User: The target is the SRA1/Sec31 domain-containing protein from Glomeromycetes: MTVETKLTDFRTATITQHWNDPPQKIFIKADDGYDRLDSYQIRLILEKILENCKNNSMVSDKRMVTDSEKRLALLFERLEKEQISESILGRLCKMCEYIKENDFTNALTIHSNLMTTDFENEGKWLLGIKRLLDLCKKKLESK

The starting nanobody, numbered sequentially: EVQLVESGGGVVQPGGSLRLSCVASRIDFDDDIFAWYRQTPGNQRDWLATIMDDDDIFYADSVKGRFTVSRDNAKNTVYLQMNSLRPEDTALYYCRDFDDFYWGQGTLVTVSS

The two are predicted to dock like this:
Amino acid sequence: MTVETKLTDFRTATITQHWNDPPQKIFIKADDGYDRLDSYQIRLILEKILENCKNNSMVSDKRMVTDSEKRLALLFERLEKEQISESILGRLCKMCEYIKENDFTNALTIHSNLMTTDFENEGKWLLGIKRLLDLCKKKLESK
Amino acid sequence: EVQLVESGGGVVQPGGSLRLSCVASRIDFDDDIFAWYRQTPGNQRDWLATIMDDDDIFYADSVKGRFTVSRDNAKNTVYLQMNSLRPEDTALYYCRDFDDFYWGQGTLVTVSS
């Protein structure tokens, strides 16, 4: 059945498992999108970290946050128009799972992989994500 | 008037090295993100490497370990050090401010015996 991952707050526990580990093919989890974050949820997660950065940025970081917002808008437009490949969506989904766990180091590892393989067509929004992840990691470490 | 000028290309034997330079004028160099590209005849331009304004560097797999990017903010210059050159590295090489629309004329690197 469809994964019901509606407007849930990111503070909700994991969304990875709904039942008692259902059968494999249907639930090699995210192989066909059942438990995988969809484009809407990816957007919500990224918008949340953007909003957190806007609320907590030093004056010196505000230009970078504003720039990141413009770059993420490019990603969101492409997501809405279904112009992002499944390969990239899969990695964005995994990156966002790390973001939900405040694991920005592993999120940045996935980001670096995307930069290596997809910079030519996706570089503009990828740079925006890097700036946000760096700011989030910096903020987390200062606590 | 030209904002980015590539230089340092030439003819080199396989296994050789070259250092390319990209001089920027009238750009806020310290805040800019630069990328190197190359293009072979009949093909689209290939991304090689990006150096961020915080000096983080990303490389395409095809050149990782052989090519090194650096920047000198005092001279408004970005460098591409190319080592262990191969015939397939023969191309016209471009540098670019990532957010600008400008392409320069590039600098030609030929690797042949």
């Amino acid at each position: 059945m469809t994964v019901e991952t509606k407007l849930t707050d990111f503070r909700t526990a994991t969304i990875t498992q709904h039942w008692n580990d259902p059968p494999q093919k249907i639930f090699i989890k995210a192989d066909d999108g059942y438990d995988r974050l969809d484009s809407y949820q990816i957007r919500l997660i990224l918008e949340k970290i953007l909003e957190n950065c806007k609320n907590n940025s030093m004056v010196s970081d505000k230009r970078m946050v504003t720039d990141s917002e413009k770059r993420l808008a490019l990603l969101f437009e492409r997501l809405e128009k279904e112009q992002i490949s499944e390969s990239i969506l899969g990695r964005l989904c995994k990156m966002c799972e790390y973001i939900k766990e405040n694991d920005f180091t592993n999120a940045l590892t996935i980001h670096s992989n995307l930069m290596t393989t997809d910079f030519e067509n996706e570089g503009k929004w990828l740079l925006g994500i890097k700036r946000l992840l760096d700011l989030c990691k910096k903020k987390l470490e200062s606590k | 008037e030209v904002q980015l000028v590539e230089s340092g290309g030439g003819v080199v034997q396989p296994g050789g090295s070259l250092r390319l330079s990209c001089v920027a004028s009238r750009i806020d160099f310290d805040d800019d993100i630069f990328a190197w590209y190359r293009q072979t005849p009949g093909n689209q331009r290939d991304w090689l490497a990006t150096i961020m304004d915080d000096d983080d560097i990303f490389y395409a797999d095809s050149v990782k370990g052989r090519f090194t990017v650096s920047r000198d903010n005092a001279k408004n210059t970005v460098y591409l050090q190319m080592n262990s050159l191969r015939p397939e590295d023969t191309a016209l090489y471009y540098c670019r401010d990532f957010d600008d629309f400008y392409w320069g004329q590039g600098t030609l690197v030929t690797v042949s015996s």

All structures and binding outcomes here are computed predictions, not measurements.

In the first step, is I33L/F98S predicted to bind less or more avidly than the starting nanobody?

Expert: Less avidly, so it is set aside. Leu33 in CDR1 meets target Leu127 as Ile33 does. In CDR3, however, Phe98 rests against target Phe119, Gly123, Lys124 and Leu127, whereas Ser98 only grazes target Arg71. Losing the ring is the likelier cause.

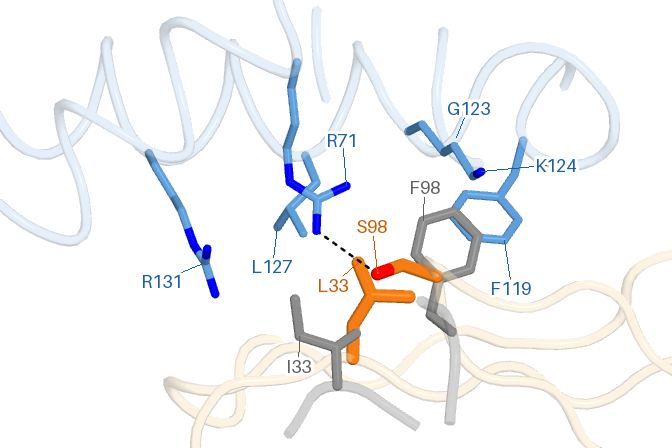
I33L/F98S near target Phe119, Lys124 and Leu127, with old side chains gray, new ones orange and target residues blue. Throughout, dashed lines are the polar contacts of just the one model drawn; a bond that most other predictions lack is treated as absent in the text.

User: Does predicted binding drop with T50S/D56N/D99Y?

Expert: Yes, sharply. In the parent sequence, Thr50 touches target Phe119, while Asp56 and Asp99 form salt bridges with target Lys130 and Arg71. Removing those negative charges may be costly, but the variant has no reliable placement to check.

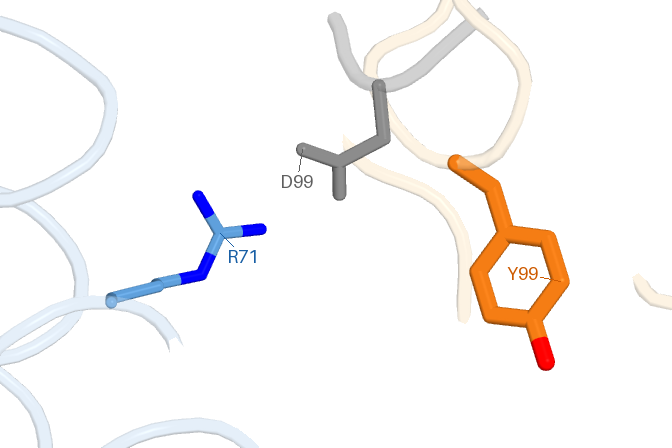
D99Y overlaid on the earlier pose, beside target Arg71.

User: Should F58S weaken or strengthen the modelled grip?

Expert: It weakens it greatly, leaving no dependable pose. Phe58 in CDR2 lies against target Ser112, Met115 and Lys130, and serine is probably too small to cover that surface.

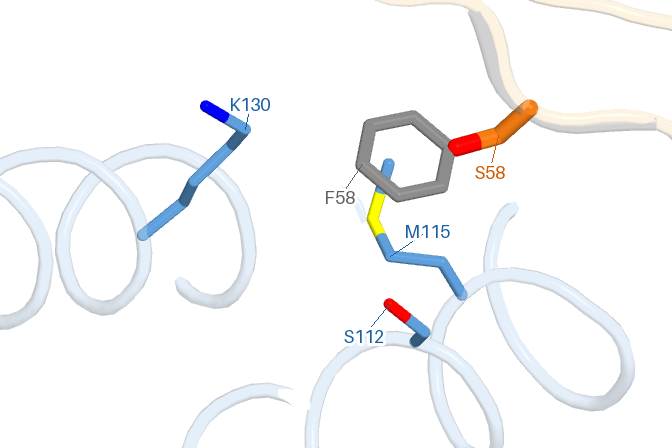
F58S overlaid on the earlier pose, near target Ser112, Met115 and Lys130.

User: How avidly is Y59Q expected to bind?

Expert: About as avidly as the parent sequence, which stays. Tyrosine and glutamine both merely brush target Thr116, suggesting that this CDR2 position contributes little.

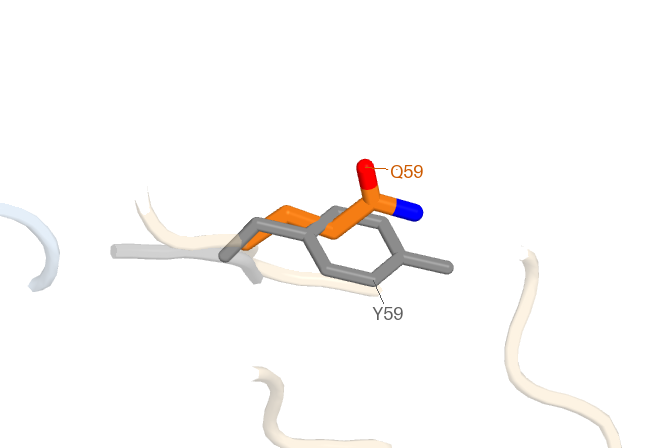
Y59Q, with no target residue close enough to draw.

User: Does M52S/F58L/F98T lower predicted binding?

Expert: Yes, it drops, and the pose becomes uncertain. Binder Met52 normally leans on target Leu127 and Lys130. Shrinking it while removing the rings at 58 and 98 probably strips away too much nonpolar contact.

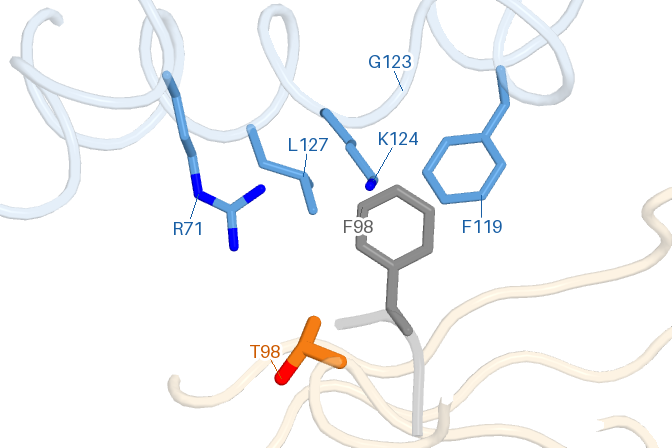
F98T overlaid on the earlier pose, near target Phe119, Lys124 and Leu127.

User: What does I33V/F58Y do to the modelled grip?

Expert: It strengthens it, and this becomes the parent sequence. Val33 still meets target Leu127, and Tyr58 keeps a ring against target Ser112, Met115 and Lys130. The contacts are essentially the same, so they do not explain the gain.

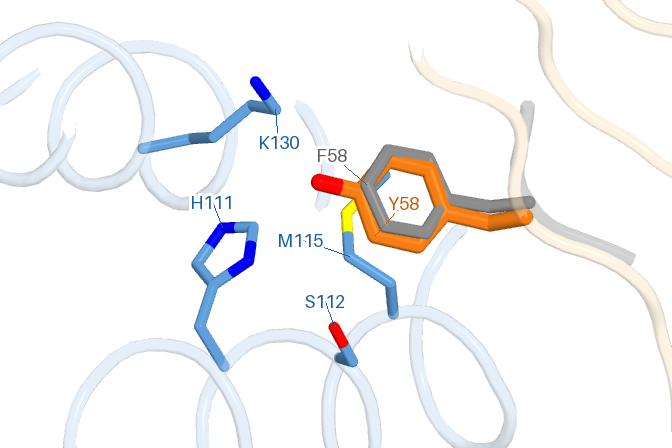
F58Y near target His111, Ser112, Met115 and Lys130.

User: Is T50H/M52V predicted to bind less or more avidly?

Expert: Far less avidly. His50 adds target Met115 to its Phe119 contact, but Val52 only skims target Met115 and Leu127, giving up methionine's hold on Lys130. Binder Asp54 also loses its salt bridge to that lysine, so CDR2 seems to sit less well.

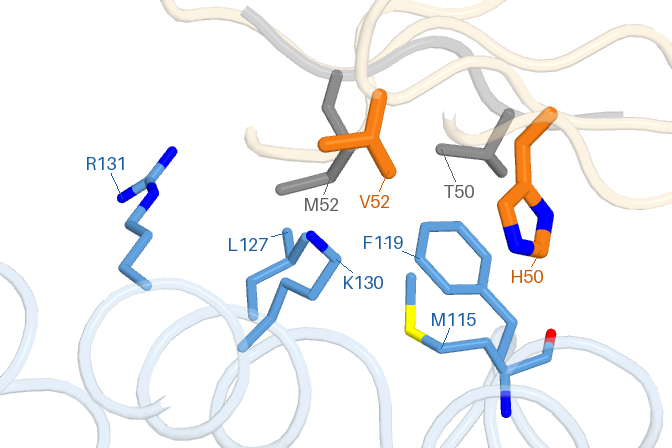
T50H/M52V near target Met115, Phe119, Leu127 and Lys130.

User: Does computed binding fall with V33L/A35L/D53I?

Expert: Yes, steeply, and no convincing pose emerges. Leucines may crowd the spots where Val33 meets target Leu127 and Ala35 approaches target Phe119. Isoleucine also cannot replace Asp53's salt bridge to target Arg131.

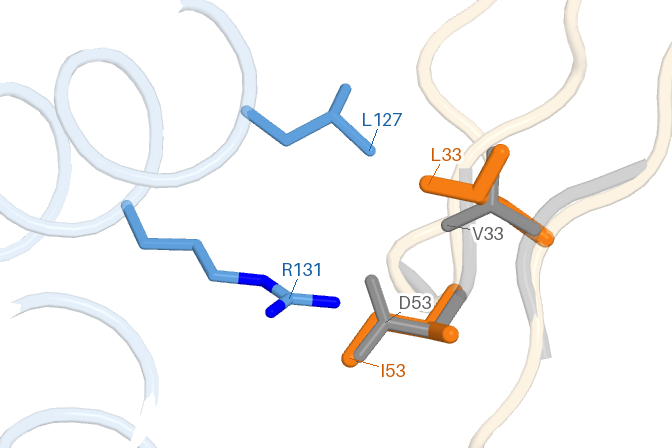
V33L and D53I overlaid on the earlier pose, near target Leu127 and Arg131.

User: Does D31Y/Y58D loosen or tighten the predicted grip?

Expert: It loosens it greatly, with no trustworthy placement. Asp31 in CDR1 only grazes target Arg131 in the parent sequence. I suspect Y58D more, since it trades the ring against target Met115 for a small charged group, and serine there also fares badly.

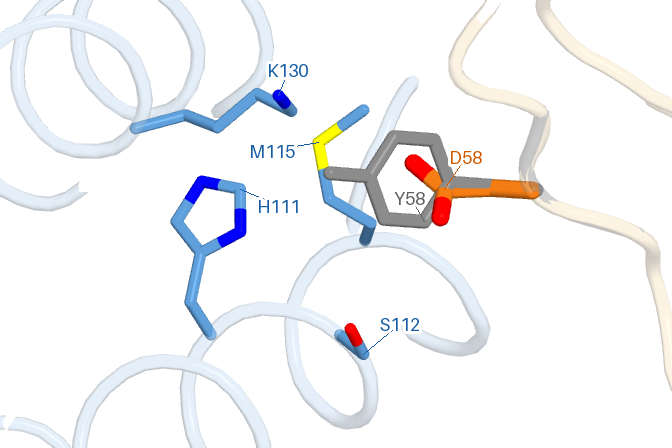
Y58D overlaid on the earlier pose, near target Ser112, Met115 and Lys130.

User: How does V33L/R96K compare in predicted avidity?

Expert: It is far lower, and the pose is unresolved. Lysine keeps the charge with which CDR3's Arg96 pairs with target Glu120, but has less reach. Leu33 may also fit poorly against target Leu127, though it is never tested alone.

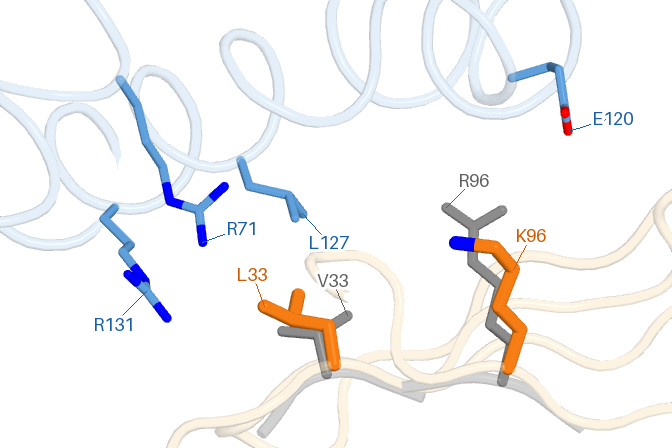
V33L/R96K near target Glu120 and Leu127.

User: Does modelled binding drop with F101D?

Expert: No, it climbs, giving a new parent sequence. Phe101 in CDR3 hardly reaches target Lys124, whereas Asp101 forms a salt bridge with it, plausibly driving the gain. The backbones of binder Phe98 and Asp31 also gain hydrogen bonds to target Lys124 and Arg131, although binder Arg96 now sits near that like-charged lysine.

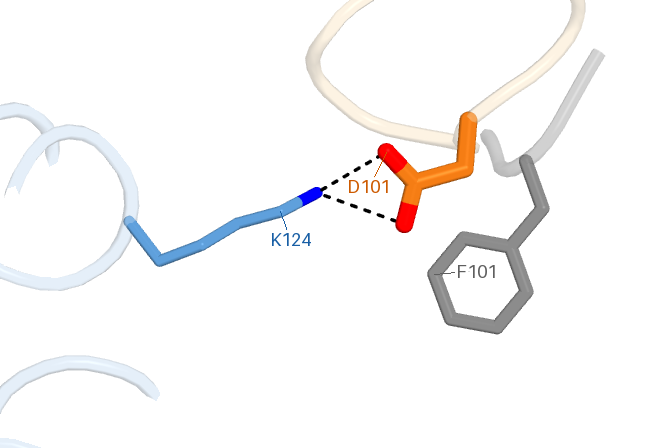
F101D beside target Lys124, with the old binder overlaid on the new pose.

User: Should D31G/R96F weaken or strengthen the computed grip?

Expert: It weakens it. Gly31 keeps the backbone bond to target Arg131 but loses aspartate's salt bridge to target Arg63. Phe96 finds no lasting partner, and binder Asp99 lets go of target Arg71. These losses apparently outweigh removing the repulsion between Arg96 and target Lys124.

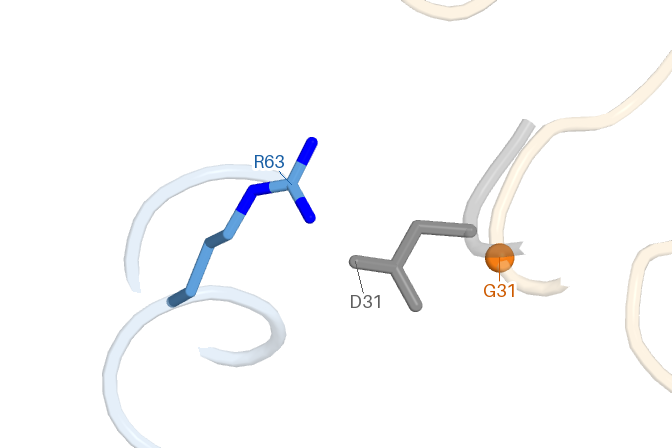
D31G beside target Arg63.

User: Is F98Q expected to bind less or more avidly?

Expert: Less avidly. Gln98 retains target Phe119 but loses the ring's contacts with Gly123, Lys124 and Leu127, along with the backbone bond to Lys124. This lone change suggests that the patch favors a broad, nonpolar side chain.

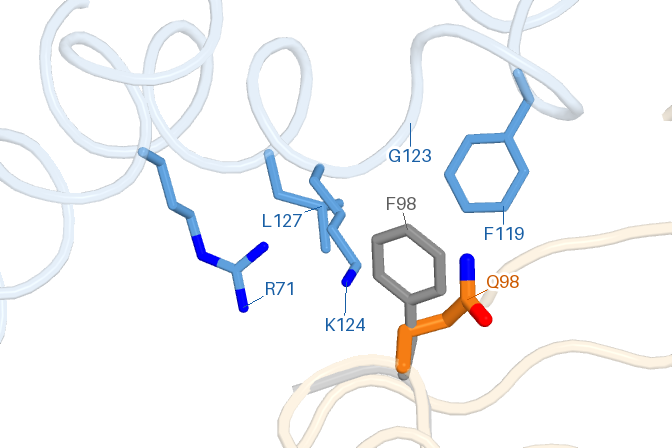
F98Q near target Phe119, Gly123, Lys124 and Leu127.

User: Does M52D/I57T/Y59T reduce predicted binding?

Expert: No, it rises, and the variant becomes the parent sequence. Asp52 exchanges methionine's packing for a salt bridge with target Lys130, while Thr57 has no steady contact and Thr59 just brushes target Thr116. Binder Tyr37 and Arg96 engage target Glu120, and Arg96 escapes target Lys124, though the backbone bonds from 31 and 98 disappear. No single change can be credited.

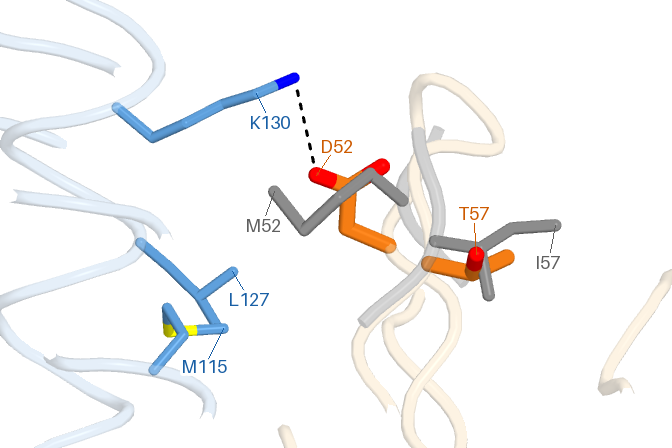
M52D and I57T, with target Met115, Leu127 and Lys130.

User: What happens to the modelled grip with D53Y/D99P?

Expert: It weakens greatly. Tyr53 lies against target Met64 and Arg131 and hydrogen-bonds to Asp134, while Pro99 scarcely reaches target Arg71. The new contacts apparently cannot make up for the aspartates' salt bridges to those arginines.

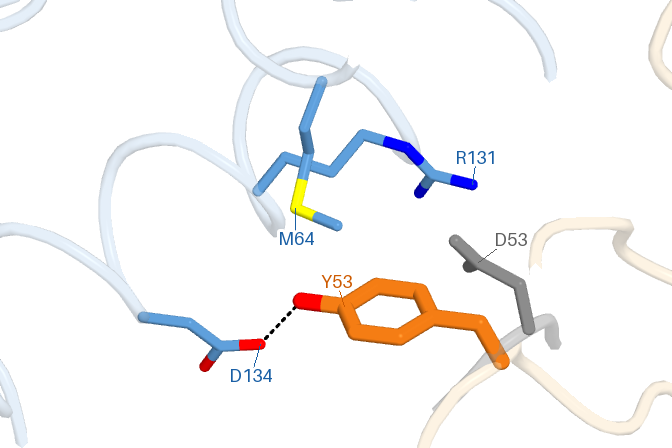
D53Y near target Met64, Arg131 and Asp134.

User: Is D52L predicted to bind less or more avidly?

Expert: About equally, so Asp52 stays. Leucine replaces the salt bridge to target Lys130 with packing against Leu127 and Lys130, much like the original methionine. Either way of engaging the lysine seems to serve.

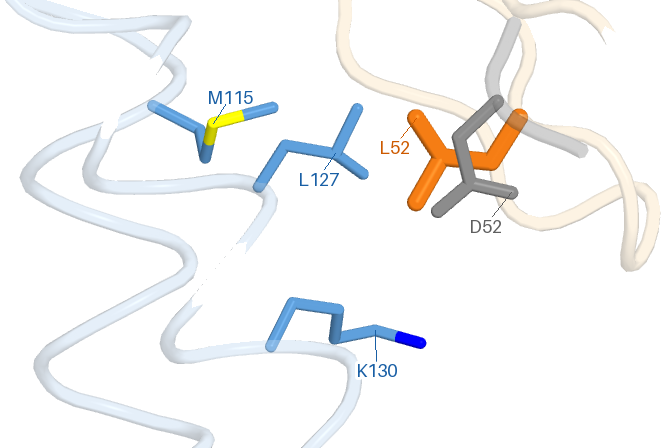
D52L near target Met115, Leu127 and Lys130.

User: Does computed binding drop with F98L/D99K?

Expert: Yes, heavily. Leu98 keeps target Phe119 and Leu127 but misses Gly123 and Lys124. Lys99 gives up the salt bridge to target Arg71 and brings positive charge near target Arg63, probably a repulsive pairing. Binder Tyr37 and Arg96 also release target Glu120.

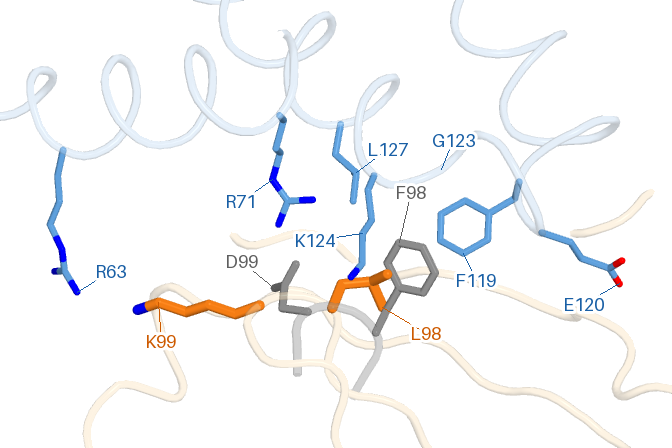
F98L/D99K near target Arg63, Arg71, Phe119 and Leu127.

User: Does D52S/D54E/R96F weaken or strengthen the predicted grip?

Expert: It weakens it greatly. Ser52 and Glu54 both lose their salt bridges to target Lys130, with the longer glutamate pairing with target Lys138 instead. Phe96 cannot pair with target Glu120, and binder Tyr37 loses its hydrogen bond there. Loosening both charged sites probably explains the fall.

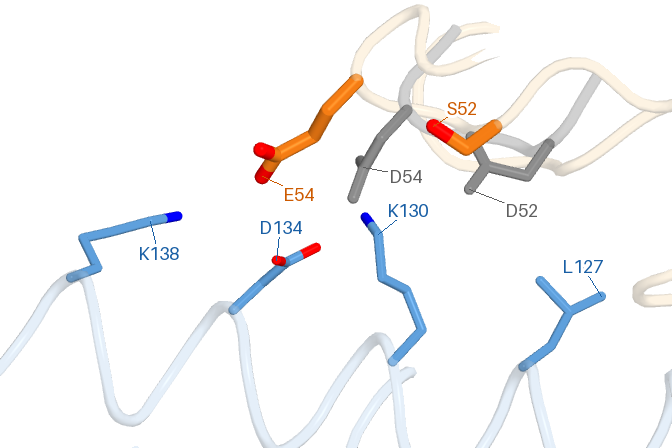
D52S and D54E near target Lys130, Asp134 and Lys138.

User: Which design is best overall, and what does this target want?

Expert: The best carries I33V/M52D/I57T/F58Y/Y59T/F101D and is predicted to bind far better than the start, with a confidently modelled interface: EVQLVESGGGVVQPGGSLRLSCVASRIDFDDDVFAWYRQTPGNQRDWLATIDDDDDTYTADSVKGRFTVSRDNAKNTVYLQMNSLRPEDTALYYCRDFDDDYWGQGTLVTVSS

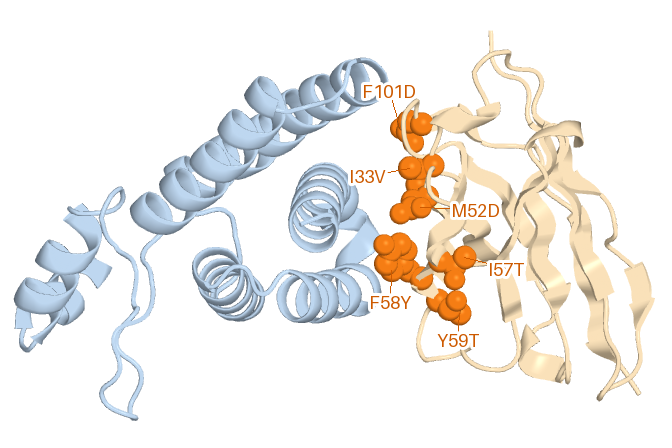
The final complex, with the target pale blue, the binder pale orange and changed side chains as orange spheres.

The predictions favor aromatic rings against the target's helices: Phe98 over Phe119, Gly123, Lys124 and Leu127, and Tyr58 against His111, Ser112 and Met115. Binder Ala35, Trp47 and Thr50 also surround target Phe119, and Val33 meets target Leu127.

Around this core, they favor complementary charges. Binder Asp31, Asp53 and Asp99 pair with target Arg63, Arg131 and Arg71, respectively, while Asp52, Asp54 and Asp56 gather at target Lys130. Binder Arg96 and Tyr37 hold target Glu120. Aspartate also beats phenylalanine at 101, although its salt bridge does not persist in the final model. Position 52 accepts leucine as well as aspartate, and 59 appears tolerant.

The clearest things to avoid are small or polar replacements for the rings at 58 and 98. Designs with leucine at 33, or without Asp53, Arg96 or Asp99, also fare worse in the predictions, but those changes always come with others, so their individual costs are uncertain.